Student: The target is the calponin-homology domain of rice kinesin-like protein KIN-14A.

Target sequence: ALRRHQAATWLESVIGPFGLSRCPSEQEFVAAVRNGIVLCKAINKIQPGAVPKVVANASCDSQPSTAFQYFENIRNFLVAVQELKLPCFEASDLEKDNIDAGSVGKIVDCVISLKSYHE

Starting nanobody, numbered sequentially: QVQLVESGGGLVQAGGSLRLSCAASGIDFRESLMAWYRQDPGKQRALVARINPFSDTEYDDSVKGRFTISRDNAKNTVHLQMNSLKPEDTAVYYCNAEAFLSRPQYWGQGTQVTVSS

Backbone model:
Amino acid sequence: ALRRHQAATWLESVIGPFGLSRCPSEQEFVAAVRNGIVLCKAINKIQPGAVPKVVANASCDSQPSTAFQYFENIRNFLVAVQELKLPCFEASDLEKDNIDAGSVGKIVDCVISLKSYHE
Amino acid sequence: QVQLVESGGGLVQAGGSLRLSCAASGIDFRESLMAWYRQDPGKQRALVARINPFSDTEYDDSVKGRFTISRDNAKNTVHLQMNSLKPEDTAVYYCNAEAFLSRPQYWGQGTQVTVSS
């Protein structure tokens, strides 16, 4: 919980508020980052151009191609993290119906490592 | 060594059904984008259906509502349920895998689907 709070607070400090509570649950945290927009914006603040194209404002979320565009955000984010030689998580850690503490912990660790790299 | 082994093809009457299966080994299946392509004689392979690690799916317009792609991460298999088959569905169907971060693509040997009128 504390580490999720630290990750969420740092993300908002870097990219501005995105509607996440101060003490997000595991489900709230994963849902907030699943489309990759927040993560890509954050890494682009640290390393401008790290993810050159970020799919944002996809209002037609029911379309399968939109979901594949969000998957590409996550892929491109993880490639950028790997290029910085920081800890990564796996795409399946963000699977929408299979949230567990181990998977969330990997995501949180990745965000905390970006925070440390930035500072 | 990456191997993709298709099964389930064959001859079927129009209106019938087939279920194709693809067993994957040597790849991180859970993290791979899986797809089925078809190839008509003298043409390039064309996407039929794909499924990502989030289990989101996308279909060619000609098969929407008739075909369903699914994955079983426990058995490292991807399936294509083909219902309401038409003679124009006759083709060789290929399993395709795209590894997540490195993005190489891998192909199976193909399985023939023949739909008689």
């Amino acid at each position: 919980a504390l580490r999720r709070h630290q990750a969420a607070t740092w993300l908002e400090s870097v990219i501005g508020p995105f509607g996440l509570s101060r003490c997000p649950s595991e489900q709230e945290f994963v849902a907030a980052v699943r489309n990759g927009i927040v993560l890509c914006k954050a890494i682009n603040k640290i390393q401008p151009g790290a993810v050159p194209k970020v799919v944002a404002n996809a209002s037609c979320d029911s379309q399968p191609s939109t979901a594949f565009q969000y998957f590409e955000n996550i892929r491109n984010f993880l490639v950028a993290v790997q290029e910085l030689k920081l800890p990564c998580f796996e795409a399946s850690d963000l699977e929408k119906d299979n949230i567990d503490a181990g998977s969330v912990g990997k995501i949180v660790d990745c965000v905390i490592s970006l925070k440390s790299y930035h500072e | 060594q990456v191997q993709l082994v298709e099964s389930g093809g064959g001859l079927v009457q129009a209106g019938g059904s087939l279920r194709l299966s693809c067993a994957a080994s040597g790849i991180d299946f859970r993290e791979s984008l899986m797809a089925w392509y078809r190839q008509d004689p003298g043409k390039q392979r064309a996407l039929v259906a794909r499924i990502n690690p989030f289990s989101d799916t996308e279909y060619d317009d000609s098969v929407k509502g008739r075909f369903t792609i699914s994955r079983d991460n426990a058995k490292n298999t991807v399936h294509l349920q083909m219902n309401s088959l038409k003679p124009e569905d006759t083709a060789v169907y290929y399993c395709n895998a795209e590894a997540f971060l490195s993005r190489p693509q891998y192909w199976g040997q193909g399985t023939q689907v023949t739909v008689s009128s």

Tutor: However plausible they look, all the structures and binding effects here are computed, not measured.

Student: If you tried R30L+E98S in the binder, what outcome would you anticipate?

Tutor: A predicted decline. In the parent, Arg30 in CDR1 rests against target Ser92, and Glu98 in CDR3 forms a salt bridge with target Arg75. Serine cannot supply that charge, which may explain the loss, but the mutant has no reliable pose to inspect. We keep the starting design.

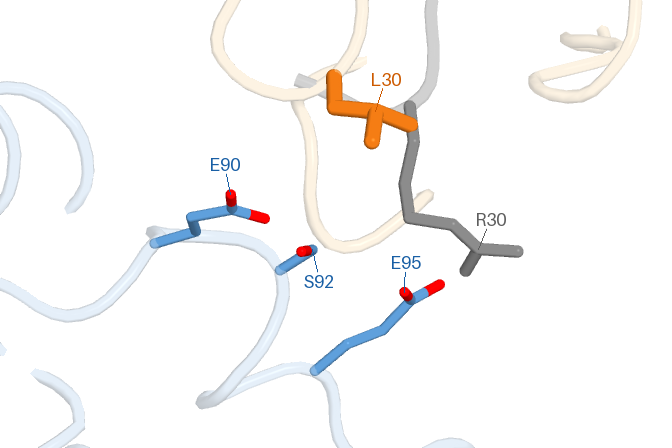
R30L near target Glu90, Ser92 and Glu95, with the old side chain gray, the new one orange and target residues blue. Dashes in these pictures mark polar contacts in a single prediction; only those that persist from model to model count as bonds in the text.

Student: If the E58D+F100L mutant were made, would it lose grip?

Tutor: No, its predicted grip tightens. In CDR2, Glu58 lay against target Pro64, Ser65 and Phe68; the shorter Asp58 keeps Phe68 and hydrogen-bonds to the Ser65 backbone. In CDR3, Leu100 gives up the ring's contacts with target Leu78 and Ala91, but retains Phe71, Arg75 and a backbone hydrogen bond to Arg75. The new bond may help, though neither replacement is isolated. This becomes the parent.

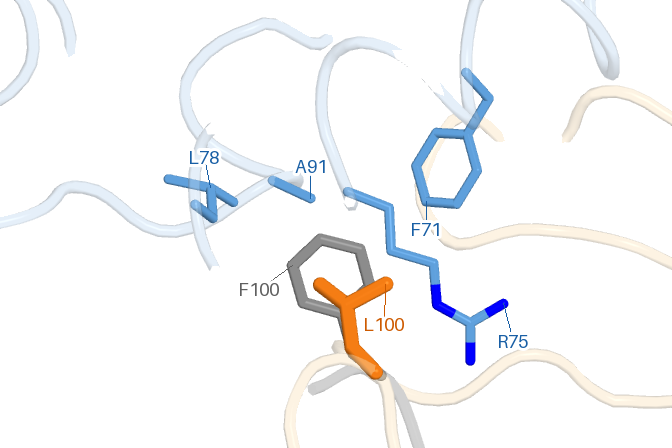
F100L with target Phe71, Arg75, Leu78 and Ala91.

Student: Quick sanity check on N52D+D58E: gain, loss, or wash?

Tutor: A large predicted loss, with no dependable pose. Asn52 in CDR2 sits against target Phe68 and Phe71, where a charge could be costly to shield from water. Returning to Glu58 may also forfeit the bond to target Ser65.

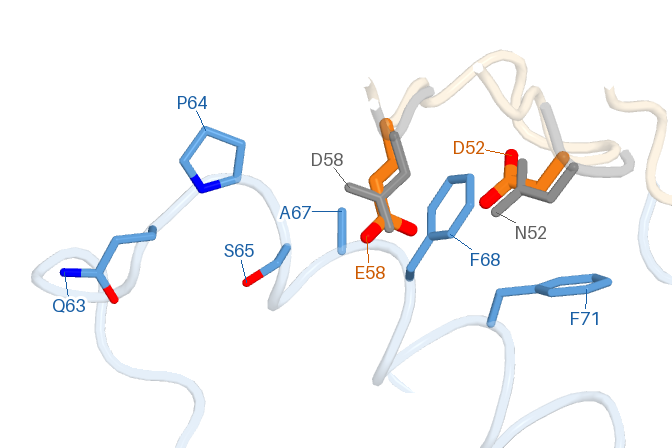
N52D+D58E with target Ser65, Phe68 and Phe71.

Student: Could R30Q+A99V give the binder a tighter hold?

Tutor: No, a looser hold is expected. Arg30 leaned on target Ser92, while Gln30 only grazes it and Glu90. Ala99 in CDR3 brushed target Arg75, and Val99 makes no lasting contact. Binder Leu33 also loses target Phe71, and Asp58 its bond to Ser65, suggesting a disturbance beyond the replaced positions.

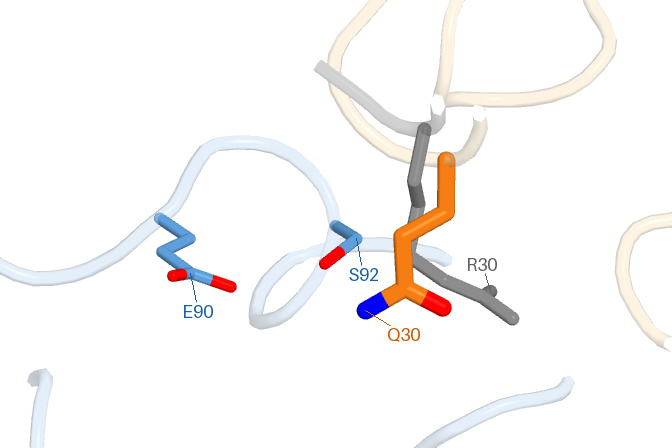
R30Q with target Glu90 and Ser92.

Student: Is the L33S+Y59D mutant a weaker or stronger partner?

Tutor: Weaker, the predictions suggest. Leu33 in CDR1 covers target Phe68 and Phe71, whereas small, polar serine hardly reaches Phe71. Tyr59 in CDR2 skimmed target Gln63, and Asp59 has no stable partner. Binder Leu101 gains a backbone bond to target Arg75, but the Glu98 salt bridge and the Asp58 bond to Ser65 go. Thinner cover over the rings plausibly contributes.

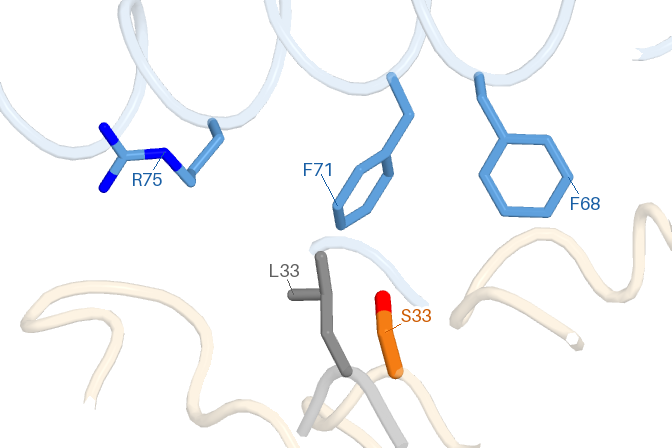
L33S with target Phe68, Phe71 and Arg75.

Student: What would you anticipate from Y59V+L100R?

Tutor: A steep predicted decline, and the mutant's position on the target is uncertain. Tyr59 offered little contact, so suspicion falls on Arg100. It puts a positive charge where leucine met target Phe71 and the already positive Arg75.

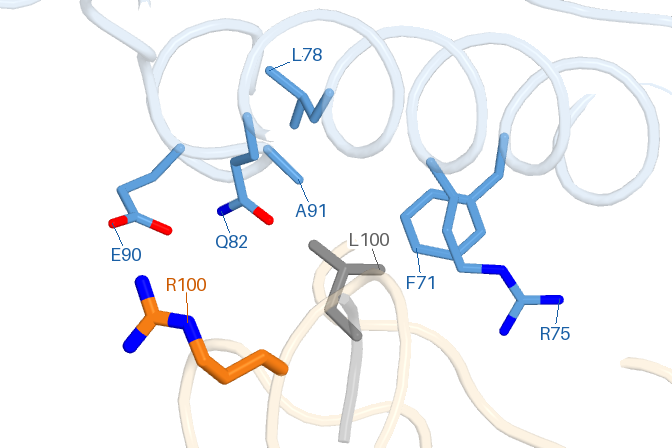
L100R with target Phe71, Arg75 and their neighbours.

Student: Would L100Y+L101Q make the binder lose grip?

Tutor: Yes, its modelled grip loosens sharply, leaving no trustworthy pose. Leu100 sits on target Phe71 and Arg75, and Leu101 on Leu78 and Val79. Both replacements bring polar groups to a largely oily stretch of helix. The starting design accommodated Phe100, so an aromatic ring alone is an unlikely explanation.

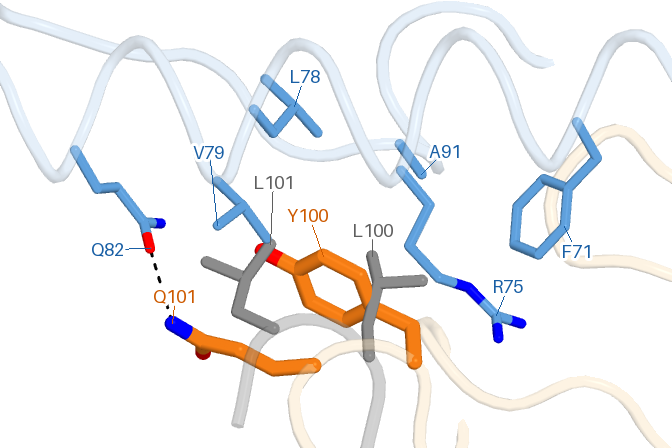
L100Y+L101Q with target Phe71, Arg75, Leu78 and Val79.

Student: D58Y+E98H: gain, loss, or wash?

Tutor: A heavy loss in the predictions, with no settled pose. Tyrosine is much bulkier than the Asp58 that bonds to target Ser65. Histidine at 98 cannot provide the negative charge that paired with target Arg75. Either could be responsible.

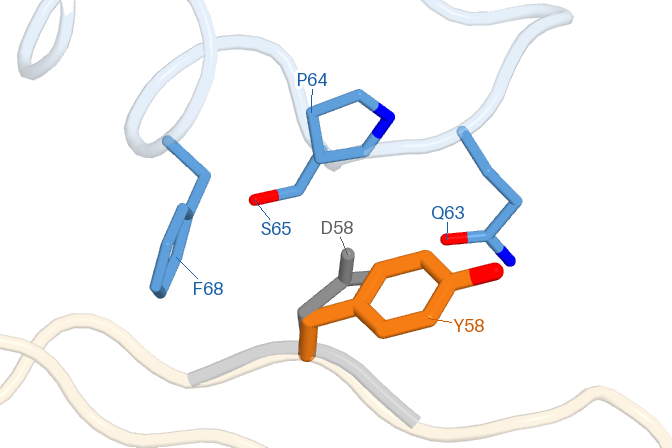
D58Y, laid onto the parent's pose, with target Gln63, Pro64, Ser65 and Phe68.

Student: Could Y59Q+R103E tighten the hold?

Tutor: No, the computed hold is far looser. Arg103 in CDR3 forms a salt bridge with target Glu72, hydrogen-bonds to Asn76 and lies along Arg75 despite their like charges. Glutamate might suit Arg75, but would repel Glu72. That seems likelier to matter than losing the marginal Tyr59, although no clear pose confirms it.

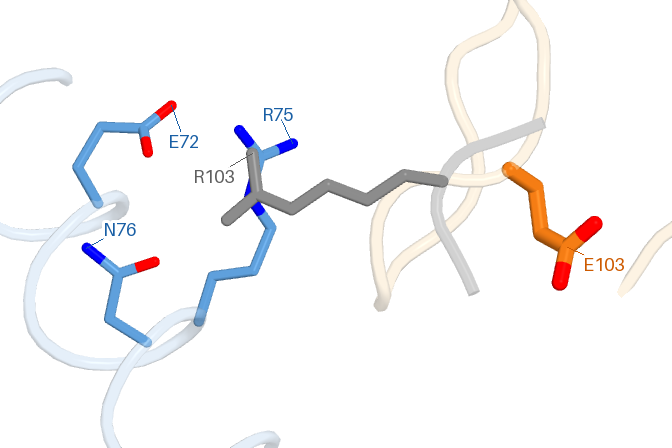
R103E with target Glu72, Arg75 and Asn76.

Student: Is L33R+D58N a weaker or stronger partner?

Tutor: Much weaker, by prediction, and it cannot be placed reliably. Arginine brings a long, charged chain where Leu33 met target Phe68 and Phe71. Asn58 keeps aspartate's size, but may accept a hydrogen bond from the target's Ser65 backbone less strongly.

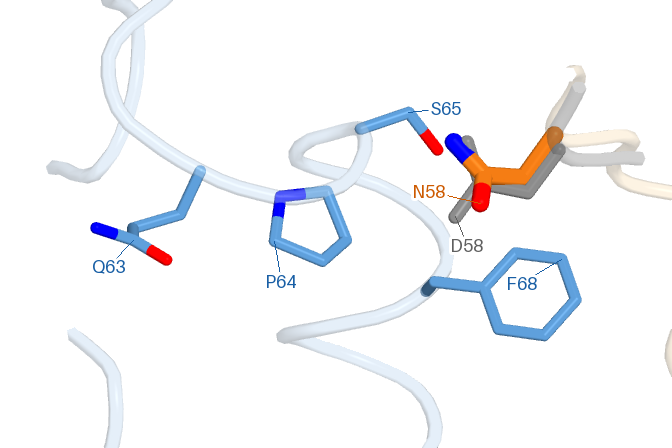
D58N with target Gln63, Pro64, Ser65 and Phe68.

Student: What outcome would you expect if you tried D56E+E98D?

Tutor: A large predicted decline, although both charges are preserved. Asp56 in CDR2 touches target Ala67 and grows longer, while Glu98 shortens and may no longer reach target Arg75. Reach could matter as much as charge, but without a credible pose that remains an inference.

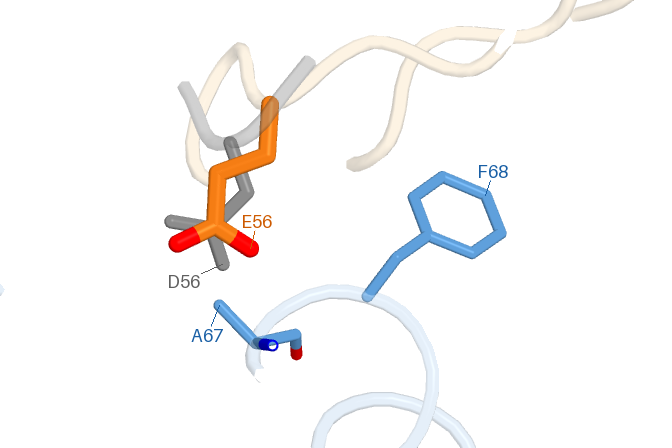
D56E with target Ala67 and Phe68.

Student: Would the T57V+R103M mutant lose grip?

Tutor: Yes, its grip is expected to loosen, and its pose is unresolved. Thr57 in CDR2 only brushes target Ser65 and Phe68. Methionine at 103 keeps a long chain but cannot reproduce arginine's salt bridge to target Glu72 or its bond to Asn76. The drop is milder than with Y59Q+R103E, consistent with neutralizing a charge costing less than reversing it, though the accompanying replacements differ.

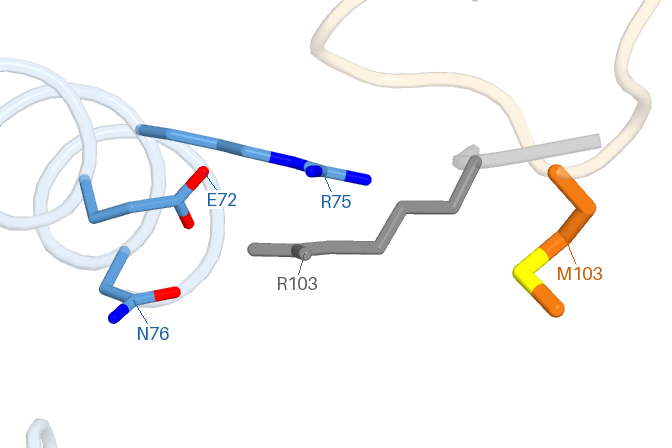
R103M with target Glu72, Arg75 and Asn76.

Student: A quick check on R50W+D58M: gain, loss, or wash?

Tutor: A large computed loss, with no convincing pose. Arg50 in CDR2 and Asp58 both touch target Phe68. Hydrophobic replacements might seem suitable there, but tryptophan may crowd the ring, and methionine cannot be expected to match aspartate's bond to target Ser65.

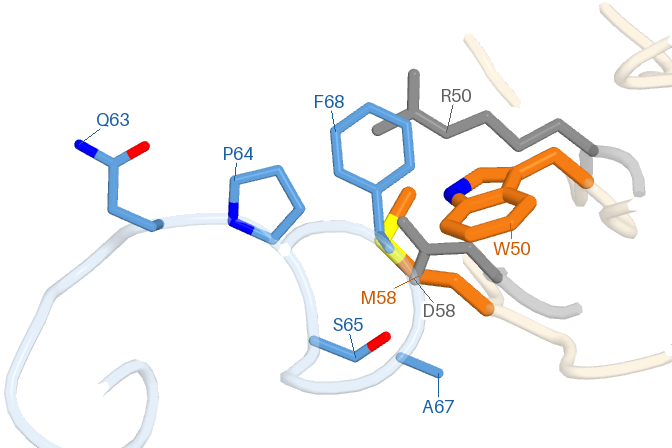
R50W+D58M with target Ser65, Phe68 and their neighbours.

Student: Could N52F+F54M give a tighter hold?

Tutor: Yes, a tighter hold is predicted. Phe52 keeps asparagine's contacts with target Phe68 and Phe71 and adds Ala67, plausibly a better match for that nonpolar surface. Also in CDR2, Met54 retains the old ring's contacts with target Phe71, Ala91 and Leu94, drops Ile74, and meets Arg34 through a backbone hydrogen bond instead of packing.

Elsewhere, binder Glu31 settles against target Ser92, and Ser55 against Glu95. Asp58 leaves Phe68 and now bonds to the Ser65 side chain rather than its backbone. The credit belongs to the pair, and this is the new parent.

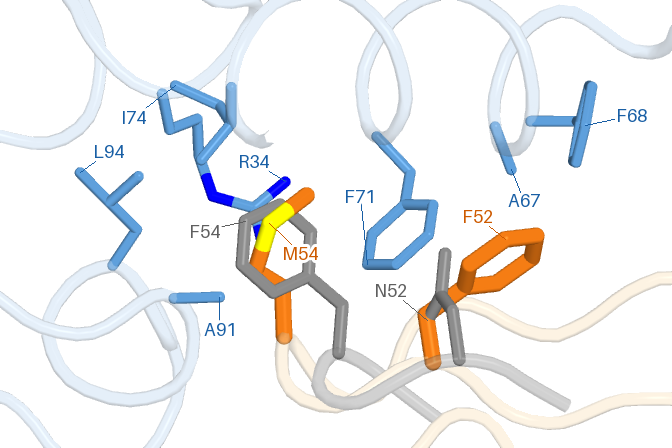
N52F+F54M with target Arg34, Ala67, Phe68, Phe71, Ile74, Ala91 and Leu94.

Student: Is P104V+Q105E a weaker or stronger partner?

Tutor: Stronger, the predictions indicate. Neither CDR3 position touches the target steadily before or after, so contacts don't explain it. Removing proline might let the loop settle differently, but that is speculation. Both replacements carry forward into the parent.

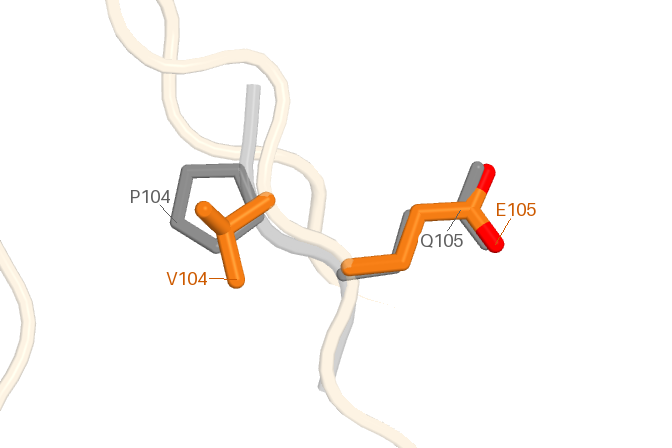
P104V+Q105E, with no target residue close enough to be drawn.

Student: What would you anticipate for E31D+F52E?

Tutor: A predicted decline. Glu31 in CDR1 hydrogen-bonds to the target's Ala91 and Ser92 backbone and to the Ser92 side chain. The shorter Asp31 loses those bonds yet stays beside the like-charged Glu90. Glu52 loses target Ala67 and sets a charge against Phe68 and Phe71. Both changes look unfavorable.

Binder Leu100 also loses target Ala91 and its backbone bond to Arg75. New contacts from binder Met54 to Arg34, Asp56 to Ala67 and Thr57 to Ser65 apparently don't compensate.

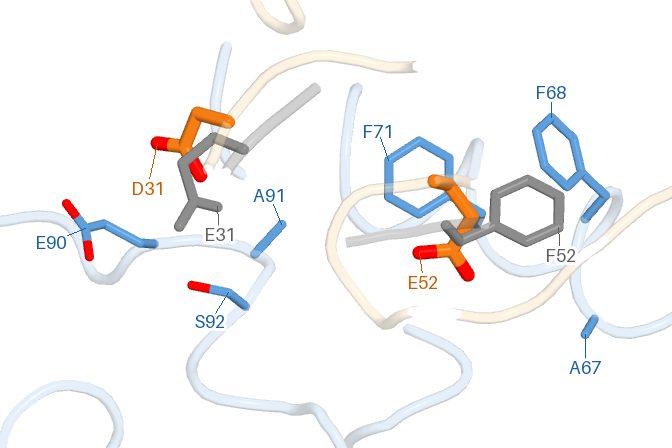
E31D+F52E with target Ala67, Phe68, Phe71, Glu90, Ala91 and Ser92.

Student: If F52G+D58E were made, would the binder lose grip?

Tutor: Yes, its computed grip loosens. Glycine removes the ring that covered target Ala67, Phe68 and Phe71, leaving only a faint touch on Phe68. Asp58 merely skims the target in this parent, and Glu58 actually rests more firmly on Phe68, so the missing ring is the likelier cause. Binder Met54 gains packing with target Arg34 and Ile74, while Leu100 loses Ala91.

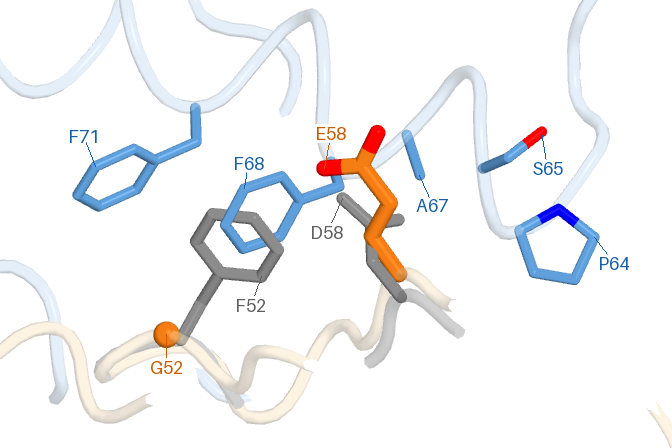
F52G+D58E with target Pro64, Ser65, Ala67, Phe68 and Phe71.

Student: R30K+S55G: gain, loss, or wash?

Tutor: A wash, as predicted binding goes. Lys30 trades arginine's contact with target Ser92 for a salt bridge to Glu90, while Gly55 in CDR2 gives up serine's hydrogen bond to target Glu95. Binder Met54 swaps target Leu94 for Ile74, and Asp56 picks up Ala67. Gains and losses may simply cancel, and the parent stays.

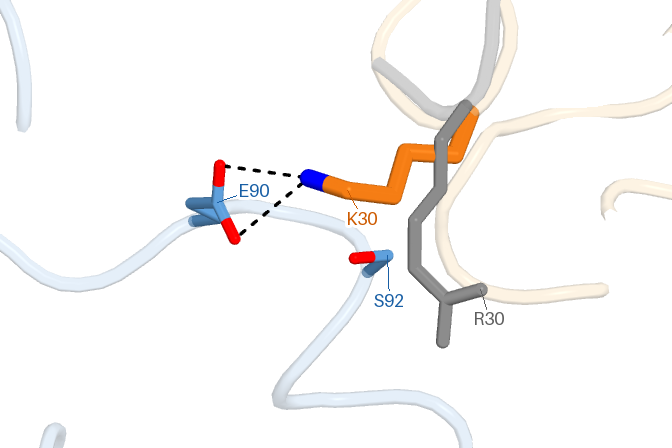
R30K with target Glu90 and Ser92.

Student: Which design comes out best overall?

Tutor: The one carrying N52F+F54M+E58D+F100L+P104V+Q105E. It is predicted to bind far better than the start, with moderate confidence in the modelled interface.

Final sequence: QVQLVESGGGLVQAGGSLRLSCAASGIDFRESLMAWYRQDPGKQRALVARIFPMSDTDYDDSVKGRFTISRDNAKNTVHLQMNSLKPEDTAVYYCNAEALLSRVEYWGQGTQVTVSS

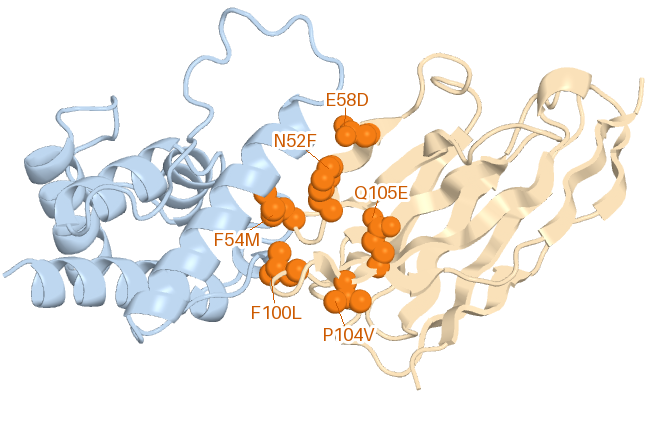
The whole final complex, with the target pale blue, the binder pale orange and side chains that differ from the start as orange spheres.

Student: So what does this target want from a binder?

Tutor: The predictions favor nonpolar cover over target Phe68, Phe71, Ala91 and Leu94. The binder supplies it with Phe52, Pro53, Met54 and Leu100, while Arg50 also leans on Phe68.

Around that core, they favor polar side chains of the right charge and length. Binder Glu98 pairs with target Arg75, Arg103 with Glu72 and Asn76, and Glu31 with Ala91 and Ser92. Asp56 forms a salt bridge with target Arg34, and Ser55 bonds to Glu95. Arginine or lysine seems acceptable at binder position 30. Asp58, Val104 and Glu105 arrived in improved mutants but have no firm contact in the final model.

The predictions argue against charges at binder positions 33, 52 and 100, polar groups at 101, and stripping away the side chain at 52. They also discourage shortening Glu31 or Glu98, removing the charge at 98 or 103, and adding bulk at 50 or 58. Every mutant changed a pair of residues, so each single-position preference remains an inference.